Designing a minibinder for the sulfurtransferase GlpE

The target, bacterial thiosulfate sulfurtransferase GlpE: MAPKHGERFVELCDSVRGQIRECTVADVHAKLEQGQEILLFDVREDHEWEKGHIPQSQHLGKGIIERDIEEKVPDPEAEVYLYCGGGYRSALAAENLQKMGYRNVISMDGGFRGWKEAGYAVET

The starting binder, 68 residues long: QYYYASGGYSEEEIEAYIERQAERMLRNSPVAREALAAGATAEEVYRKYYRYYYEMYLEFGAYYLFYD

Modelled complex:
């Protein structure tokens, strides 16, 4: 049985989810299957990325994304998808990028765990 | 045992959570907005997301719904 998240963390993430754009794992997978090129960033830690990640994604950890996103995505109007393990860390990152003027940031709910559970391809 | 799949939550709590997720996606997802612009009704988009979260719960349990 999985333990419950800390209540304060859940409250923070739930409050953010009312203010950000989101999609599901299936939504992202459908776009990739249709041949769409999307800006997709994994905001997990280095060791998580190294153990496996979504093909066509780039690594940009939650701890540094605000500092480094302008170099990688200089156009604040660009559509940017973020994911983490389940969708909480990426929601927090999406809120911060919105505060920085990025107007089309989408957090993928379900994260890499949902991606793997759906049986979708994984890259190492 | 259903209790392990539910993560200790009642069926009512699980359904309410799934409803909230589907409502959130309808409200906040650019993919939902694309579908509406293409002619889908709000009810059709809501039901798509409701089904998605419900099926994820059935397949992987409450753990999937509540963990990062």
């Amino acid at each position: 049985m999985a333990p419950k998240h800390g209540e304060r963390f859940v409250e923070l993430c739930d409050s953010v989810r009312g203010q950000i754009r989101e999609c599901t794992v299936a939504d992202v997978h459908a776009k990739l299957e249709q041949g769409q090129e999307i800006l997709l960033f994994d905001v997990r830690e280095d060791h998580e990325w190294e153990k496996g990640h979504i093909p066509q994604s780039q690594h940009l950890g939650k701890g540094i994304i605000e500092r480094d996103i302008e170099e990688k995505v200089p156009d604040p109007e660009a559509e940017v998808y973020l994911y983490c393990g389940g969708g909480y860390r990426s929601a927090l990152a999406a809120e911060n990028l919105q505060k920085m003027g990025y107007r089309n940031v989408i957090s993928m709910d379900g994260g890499f765990r949902g991606w793997k559970e759906a049986g979708y391809a994984v890259e190492t | 045992q259903y209790y392990y799949a539910s993560g200790g939550y009642s069926e009512e709590e699980i359904e309410a959570y799934i409803e909230r997720q589907a409502e959130r996606m309808l409200r906040n997802s650019p993919v939902a907005r694309e579908a509406l612009a293409a002619g889908a009704t709000a009810e059709e988009v809501y039901r798509k997301y409701y089904r998605y979260y419900y099926e994820m719960y059935l397949e992987f349990g409450a753990y999937y719904l509540f963990y990062d």

The site centres on target residues Arg21 to Asp27, with Arg17, Lys31, Ile106 and Asp109 nearby. The binder's first three helices cover this patch, while its fourth helix and tail reach target Arg113 and the target's N-terminal loop. Nothing here is measured: structures and binding outcomes alike are computed. Each step mutates the reference, the best design so far, which at first is the starting binder.

Step 1. Binder Gly8 grazes target Met1, Lys48 forms a salt bridge with target Asp27, Tyr49 hydrogen-bonds to that aspartate, and Tyr52 rests on target Thr24 and Ala26. Would dropping Gly8Asn + Lys48Tyr + Tyr49Phe + Tyr52Phe from the panel mean missing a better binder? Prediction: No, drop it; computed binding declines sharply. No reliable pose emerges. Losing the polar links to target Asp27 is a plausible cause, though no mutation is tested alone.

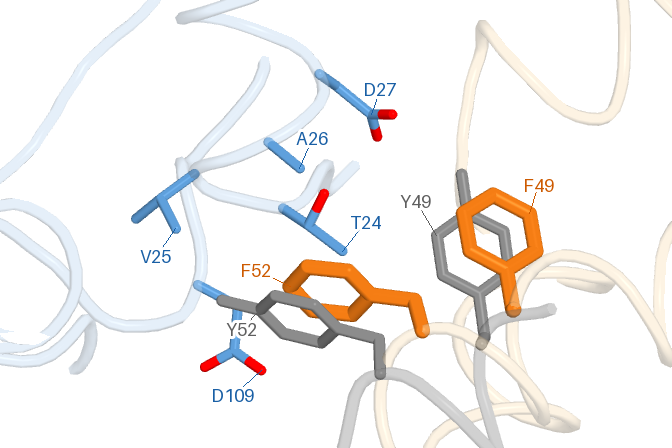
Tyr52Phe and Tyr49Phe near target Thr24, Ala26 and Asp27, with old side chains gray, new ones orange and target residues blue. Each close-up shows one of several predicted models, with close polar atoms joined by dashes; the description keeps to bonds found in a majority of the models.

Step 2. Binder Asn28 hydrogen-bonds to the backbone of target Arg17 and Glu22. We need a binder at least as good as the reference. Does Asn28Asp clear that bar? Prediction: No, it falls short. Its placement becomes uncertain, perhaps because aspartate cannot replace the side-chain amide as a hydrogen-bond donor in this arrangement.

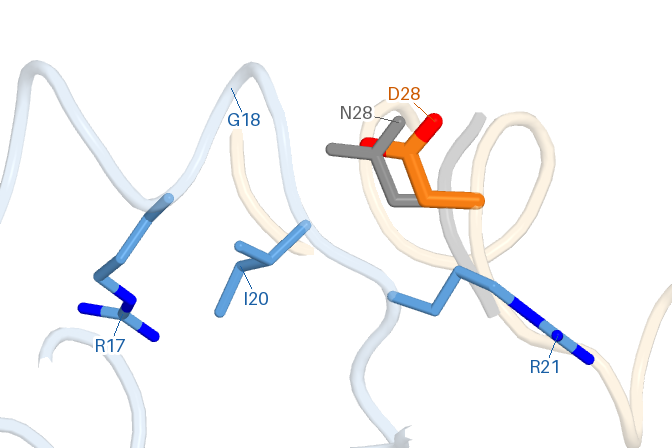
Asn28Asp beside target Arg17, Ile20 and Arg21.

Step 3. Binder Val31, in helix 2, leans against target Asp27. Is the Val31Ser variant a poorer binder than the reference? Prediction: Yes, it is modelled as poorer. It finds no settled position, which suggests that this version of the interface relies on valine's bulk.

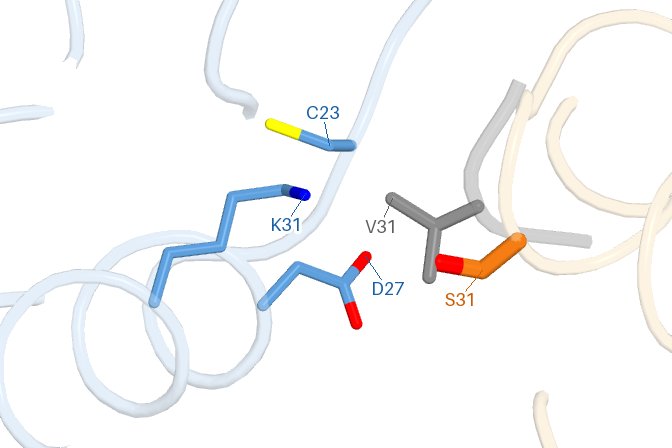
Val31Ser beside target Cys23, Asp27 and Lys31.

Step 4. Binder Pro30, at the start of helix 2, sits against target Arg21 and Ile106. Is Pro30Ala likely to reinforce the interaction? Prediction: No, it is expected to undermine it. Alanine keeps target Ile106 and adds a backbone hydrogen bond to target Glu22, but leaves target Arg21, and binder Ser29 loses its own bond to that glutamate. Proline's rigid ring may help shape this turn.

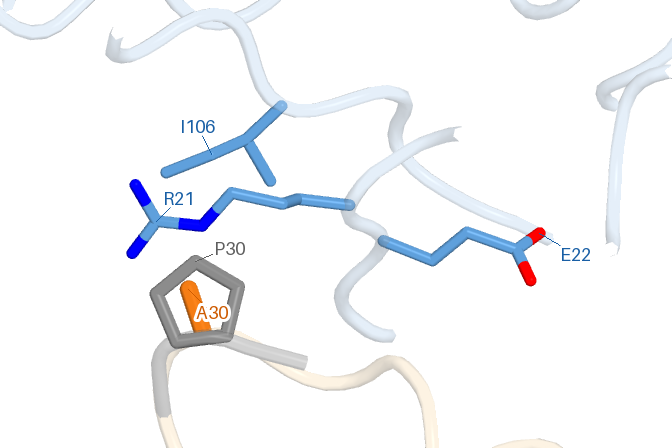
Pro30Ala with target Arg21, Glu22 and Ile106.

Step 5. Binder Ala5 has no lasting contact, Gln21 brushes target Arg17, and Tyr53 hydrogen-bonds to target Asp109. Binder Asp68 grips the target's Gly86 to Arg89 stretch, partly through a salt bridge. Does Ala5Asp + Gln21Met + Tyr53Lys + Asp68Ser cost us anything? Prediction: Yes, a great deal of modelled binding is lost. The complex cannot be placed reliably. Removing the ring at 53 or the charge at 68 could contribute, but their effects cannot be separated.

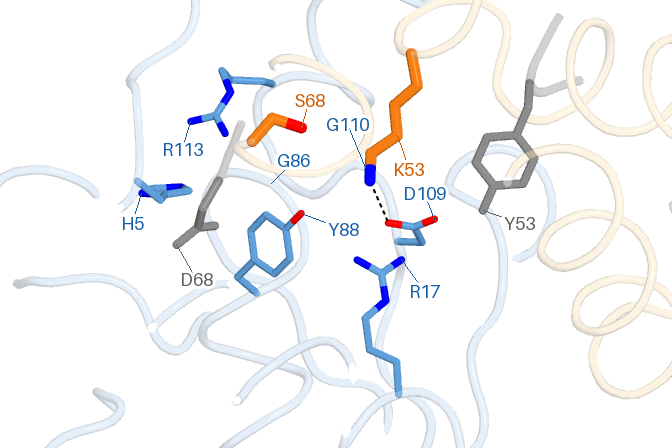
Asp68Ser and Tyr53Lys with target His5, Tyr88, Asp109 and Arg113.

Step 6. Binder Met25, in helix 1, lies across target Glu22, Cys23, Thr24 and Asp109. If we discard Met25Lys, do we miss a better binder? Prediction: No, predicted binding falls steeply. There is no convincing pose. Despite the nearby acids, burying a charge in this snug spot probably costs more than it returns.

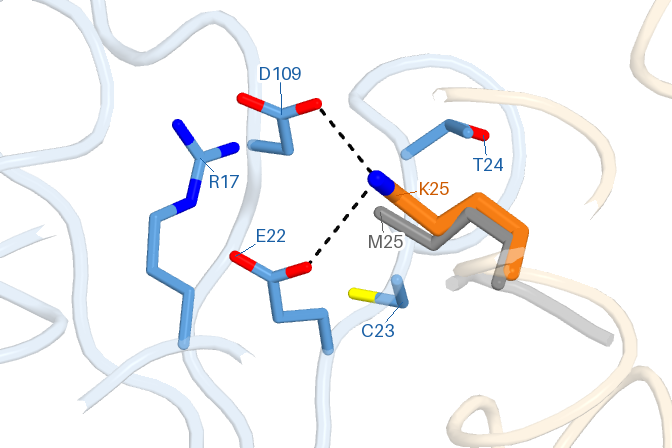
Met25Lys among target Glu22, Cys23, Thr24 and Asp109.

Step 7. Binder Asn28 still holds the target backbone at Arg17 and Glu22. Is Asn28Tyr at least as good as the reference? Prediction: No, its expected binding is weaker. The binding mode is unresolved; a large ring probably cannot reproduce the small amide's close polar fit.

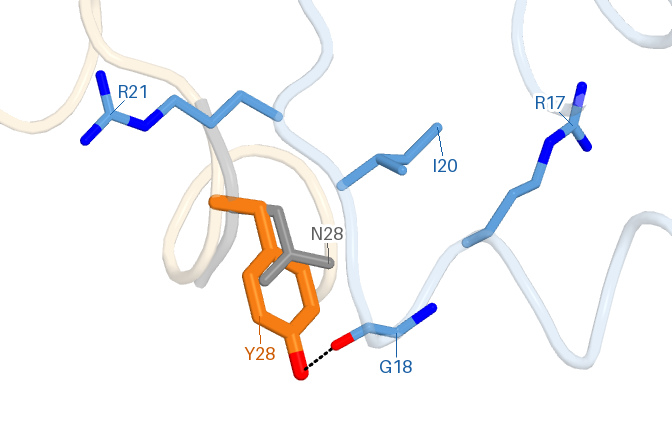
Asn28Tyr near target Arg17, Gly18 and Arg21.

Step 8. Binder Glu34 pairs with target Lys31, Tyr49 and Tyr52 cover the area around target Thr24, and Tyr63 meets target Arg113. Is Glu34Leu + Tyr49Val + Tyr52Met + Tyr63Met a poorer binder? Prediction: Yes, it is computed to be far poorer. No dependable pose remains. Giving up a salt bridge along with so much aromatic surface may explain this, without singling out any mutation.

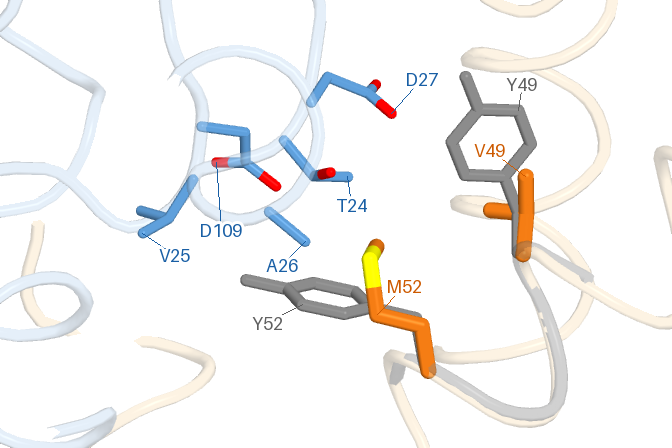
Tyr52Met and Tyr49Val, overlaid on the reference pose, near target Thr24, Ala26 and Asp27.

Step 9. Binder Gln21 hardly reaches target Arg17, and Tyr52 covers target Thr24 and Ala26. In the binder's tail, Tyr67 lies along target Ala2 to His5, and Asp68 pairs with target Arg89. Is Gln21Lys + Tyr52Phe + Tyr67Met + Asp68His likely to reinforce the interaction? Prediction: Yes, modelled binding improves, and this becomes the reference. Lys21 takes over the salt bridge to target Asp109 from binder Arg24, and Phe52 adds contact with target Val25. Met67 touches only target Lys4, while His68 gives up target Arg89 and hydrogen-bonds to target Glu117. Charge pairing and nonpolar packing may both help, but the credit belongs to the set.

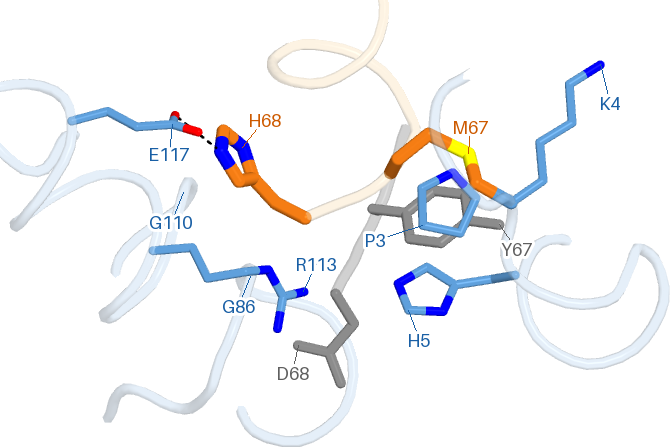
Asp68His and Tyr67Met with target Lys4, His5, Arg113 and Glu117.

Step 10. Binder Val31 still rests on target Asp27. Does Val31Ser cost us anything in the new reference? Prediction: No, it gains predicted binding and is carried forward. Serine keeps the contact, while binder Ser29 switches its hydrogen bond from target Glu22 to target Asp27. Binder Asn28 releases the target backbone and settles against target Arg21. The mutation that hurts in step 3 now helps, possibly because the step 9 mutations allow this turn to rearrange.

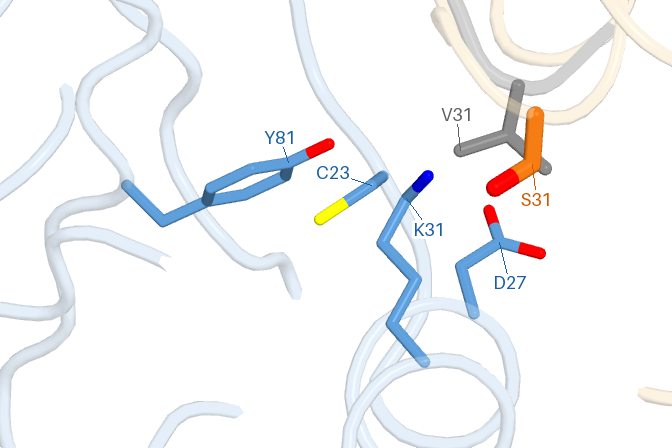
Val31Ser with target Cys23, Asp27, Lys31 and Tyr81.

Step 11. Binder Asn28 now lies against target Arg21. Would leaving out Asn28Asp mean missing a better binder? Prediction: Yes, keep it; it is expected to bind better and becomes the reference. Asp28 adds a backbone hydrogen bond to target Arg21. Binder Lys21 gains a salt bridge with target Glu22, and binder Arg24 bonds to the backbone of target Arg17 and Ile20. Unlike in step 2, the amide has no hydrogen bond to the target to lose, and a negative charge probably suits the neighbouring arginine.

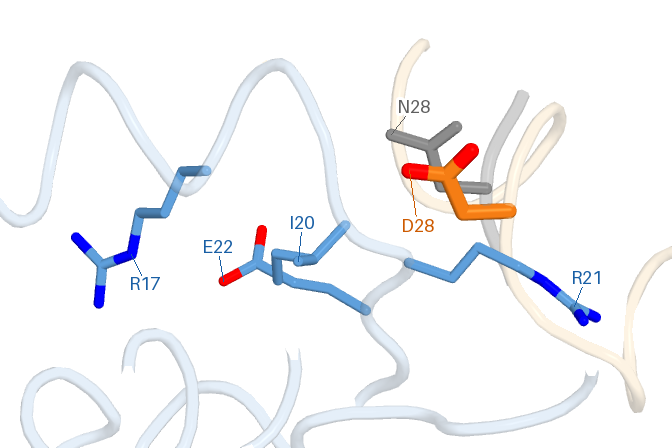
Asn28Asp with target Arg17, Ile20, Arg21 and Glu22.

Step 12. Binder Tyr49, in helix 3, covers target Thr24 and hydrogen-bonds to target Asp27. Does Tyr49Trp meet the standard of the reference? Prediction: No, computed binding falls far short. No trustworthy pose is found. Tryptophan lacks the hydroxyl and may be too broad for the space.

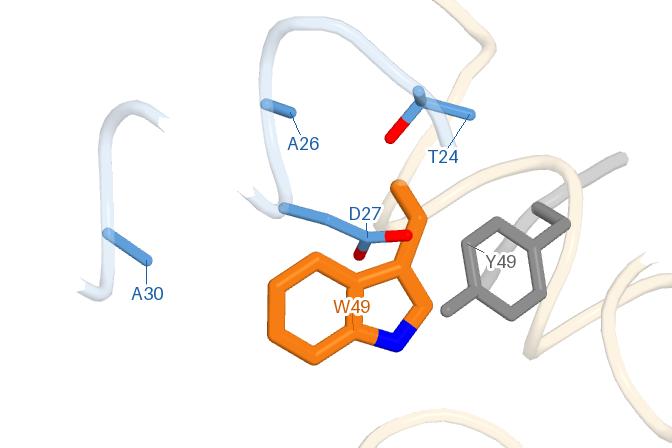
Tyr49Trp, overlaid on the reference pose, near target Thr24, Asp27 and Ala30.

Step 13. Binder Phe52 spans target Thr24, Val25 and Ala26. Is Phe52Asp a poorer binder? Prediction: Yes, it is predicted to be much poorer. Aspartate only skims target Ala26, the binder shifts, and its His68 loses a backbone bond to target Arg113. A short, charged side chain seems ill suited to this largely nonpolar patch.

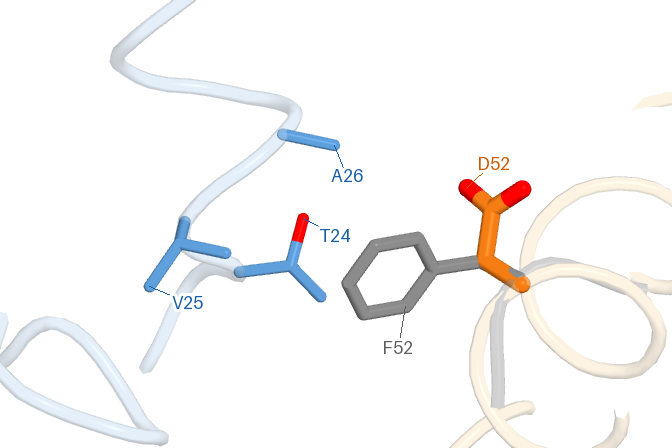
Phe52Asp facing target Thr24, Val25 and Ala26.

Step 14. Binder Met56, also in helix 3, touches target Glu117 and Ala118. Is Met56Phe likely to strengthen the interaction? Prediction: No, it is expected to weaken it greatly. The ring meets target Gly114 and Glu117, the pose moves, and binder Arg24 loses its bond to target Ile20. A rigid ring may not fit where flexible methionine does.

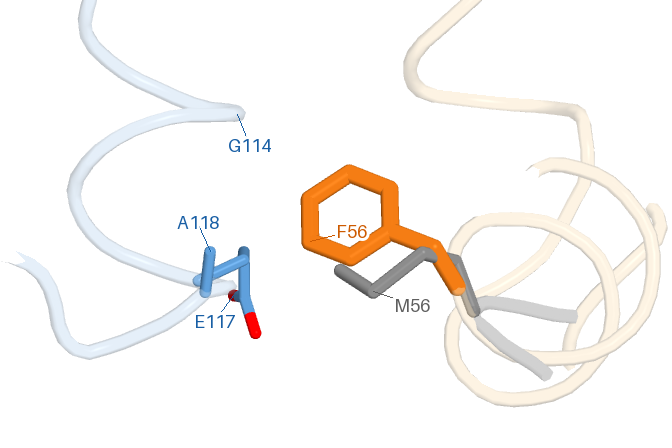
Met56Phe beside target Gly114, Glu117 and Ala118.

Step 15. Binder Asp28 nestles against target Arg21 and makes a backbone hydrogen bond with it. Does Asp28Leu carry a cost? Prediction: Yes, a large loss of modelled binding. The binder has no clear placement. Leucine keeps the backbone atoms, so the likely trouble is a greasy side chain replacing an acid next to arginine.

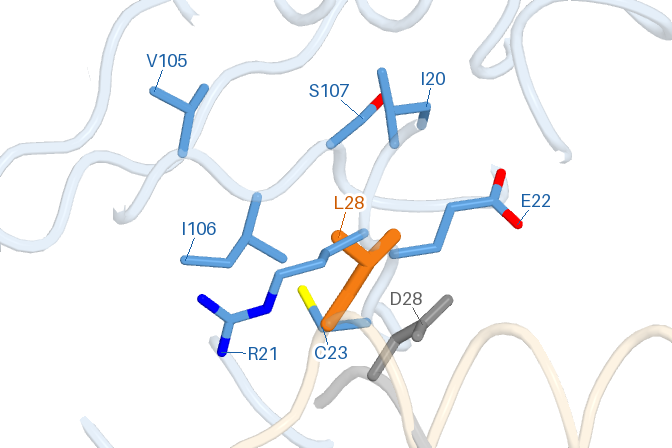
Asp28Leu, overlaid on the reference pose, near target Arg21, Glu22 and Ile106.

Step 16. Binder Ser29, in the loop between helices 1 and 2, touches target Cys23 and hydrogen-bonds to target Asp27. Would we miss a better binder by dropping Ser29Val? Prediction: No, drop it; expected binding declines severely. The pose is uncertain. Valine's side chain cannot make that hydrogen bond, and its branching may crowd the turn.

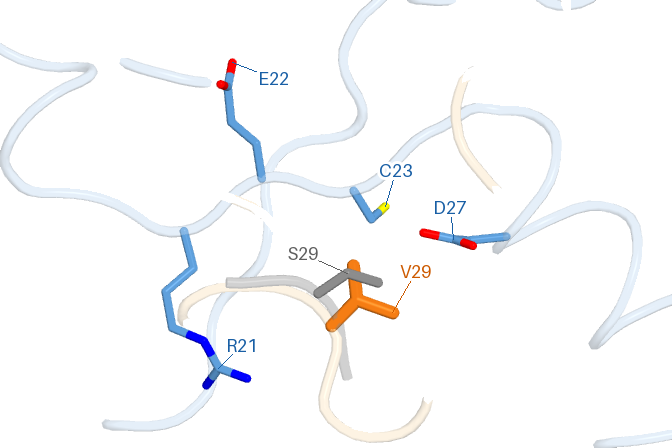
Ser29Val, overlaid on the reference pose, near target Glu22, Cys23 and Asp27.

Step 17. Binder Glu34 forms a salt bridge with target Lys31 but also sits near the like charge of target Glu79. Does Glu34Gln at least match the reference? Prediction: No, its computed binding is far weaker. Glutamine makes only glancing contact with target Lys31 and Gln36, and binder Arg24 and Met56 also lose contacts. The salt bridge apparently outweighs any repulsion.

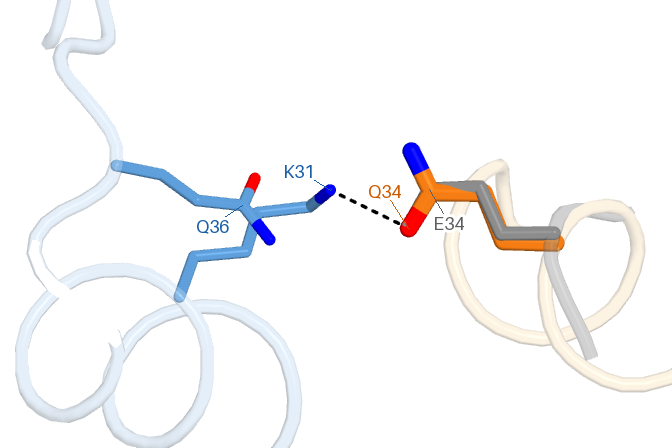
Glu34Gln with target Lys31 and Gln36.

Step 18. Binder Met25 lies along target Glu22, Cys23 and Thr24. Is Met25Phe a poorer binder than the reference? Prediction: Yes, it is modelled as poorer by a wide margin. Phenylalanine keeps those partners and adds target Asp109, but the binder moves. Its Ala62 and Leu65 gain contacts, while its Lys21 loses target Glu22 and its Arg24 loses the bonds to the target backbone. The ring seems to add packing at the expense of helix 1's polar network.

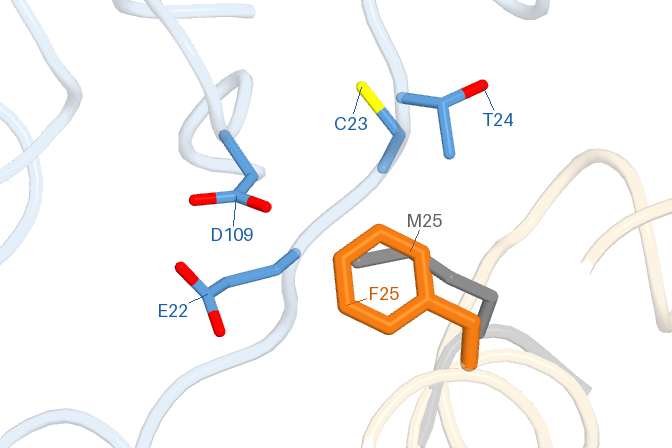
Met25Phe among target Glu22, Cys23, Thr24 and Asp109.

Step 19. Binder Tyr53 rests on target Thr24 and hydrogen-bonds to target Asp109. Is Tyr53Phe likely to reinforce the interaction? Prediction: No, predicted binding stays about the same, and the reference keeps tyrosine. Phenylalanine retains the packing without the hydrogen bond. The hydroxyl appears dispensable, perhaps because binder Lys21 also engages that aspartate.

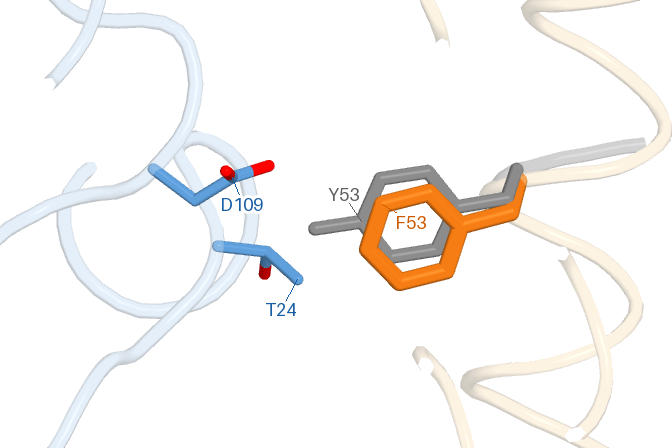
Tyr53Phe beside target Thr24 and Asp109.

The best design overall comes from step 11 and carries Gln21Lys + Asn28Asp + Val31Ser + Tyr52Phe + Tyr67Met + Asp68His. It is predicted to bind far better than the starting binder, with a confidently modelled interface.

Its sequence: QYYYASGGYSEEEIEAYIERKAERMLRDSPSAREALAAGATAEEVYRKYYRFYYEMYLEFGAYYLFMH

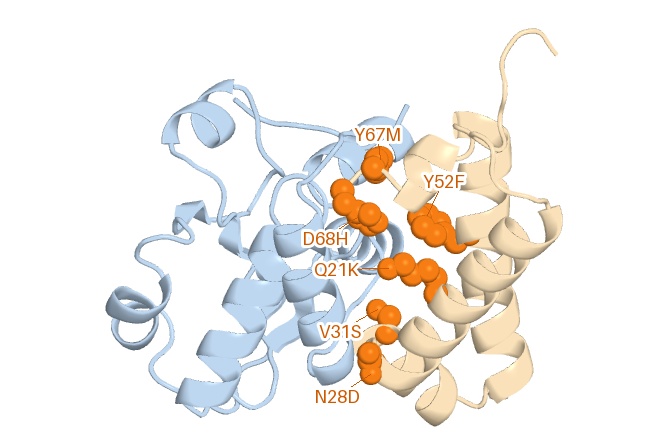
The whole final complex, with the target pale blue, the binder pale orange and side chains that differ from the start as orange spheres.

So what does GlpE want from a binder? The predictions favor a closely fitted cover over target Glu22 to Asp27: flexible methionine at binder position 25, tyrosine at 49, and aromatic rings at 52 and 53, with the hydroxyl at 53 optional. On the flanks they favor proline at 30 against target Ile106 and methionine at 56 against target Glu117 and Ala118.

Around that core, they favor matched polar partners: binder Glu34 for target Lys31, binder Ser29 for target Asp27, and binder Asp28 beside target Arg21. Binder Lys21 and Arg24 face the target's acids, and binder His68 holds the tail near target His5 and Arg113, although none of these three is tested alone. Aspartate at 28 and serine at 31 are favored only after other mutations are in place, so a rejected mutation can deserve another look when its surroundings change.

The predictions argue against lysine at binder position 25, aspartate at 52, bulkier rings at 25, 49 or 56, hydrophobic replacements at 28 or 29, and removing the charge at 34.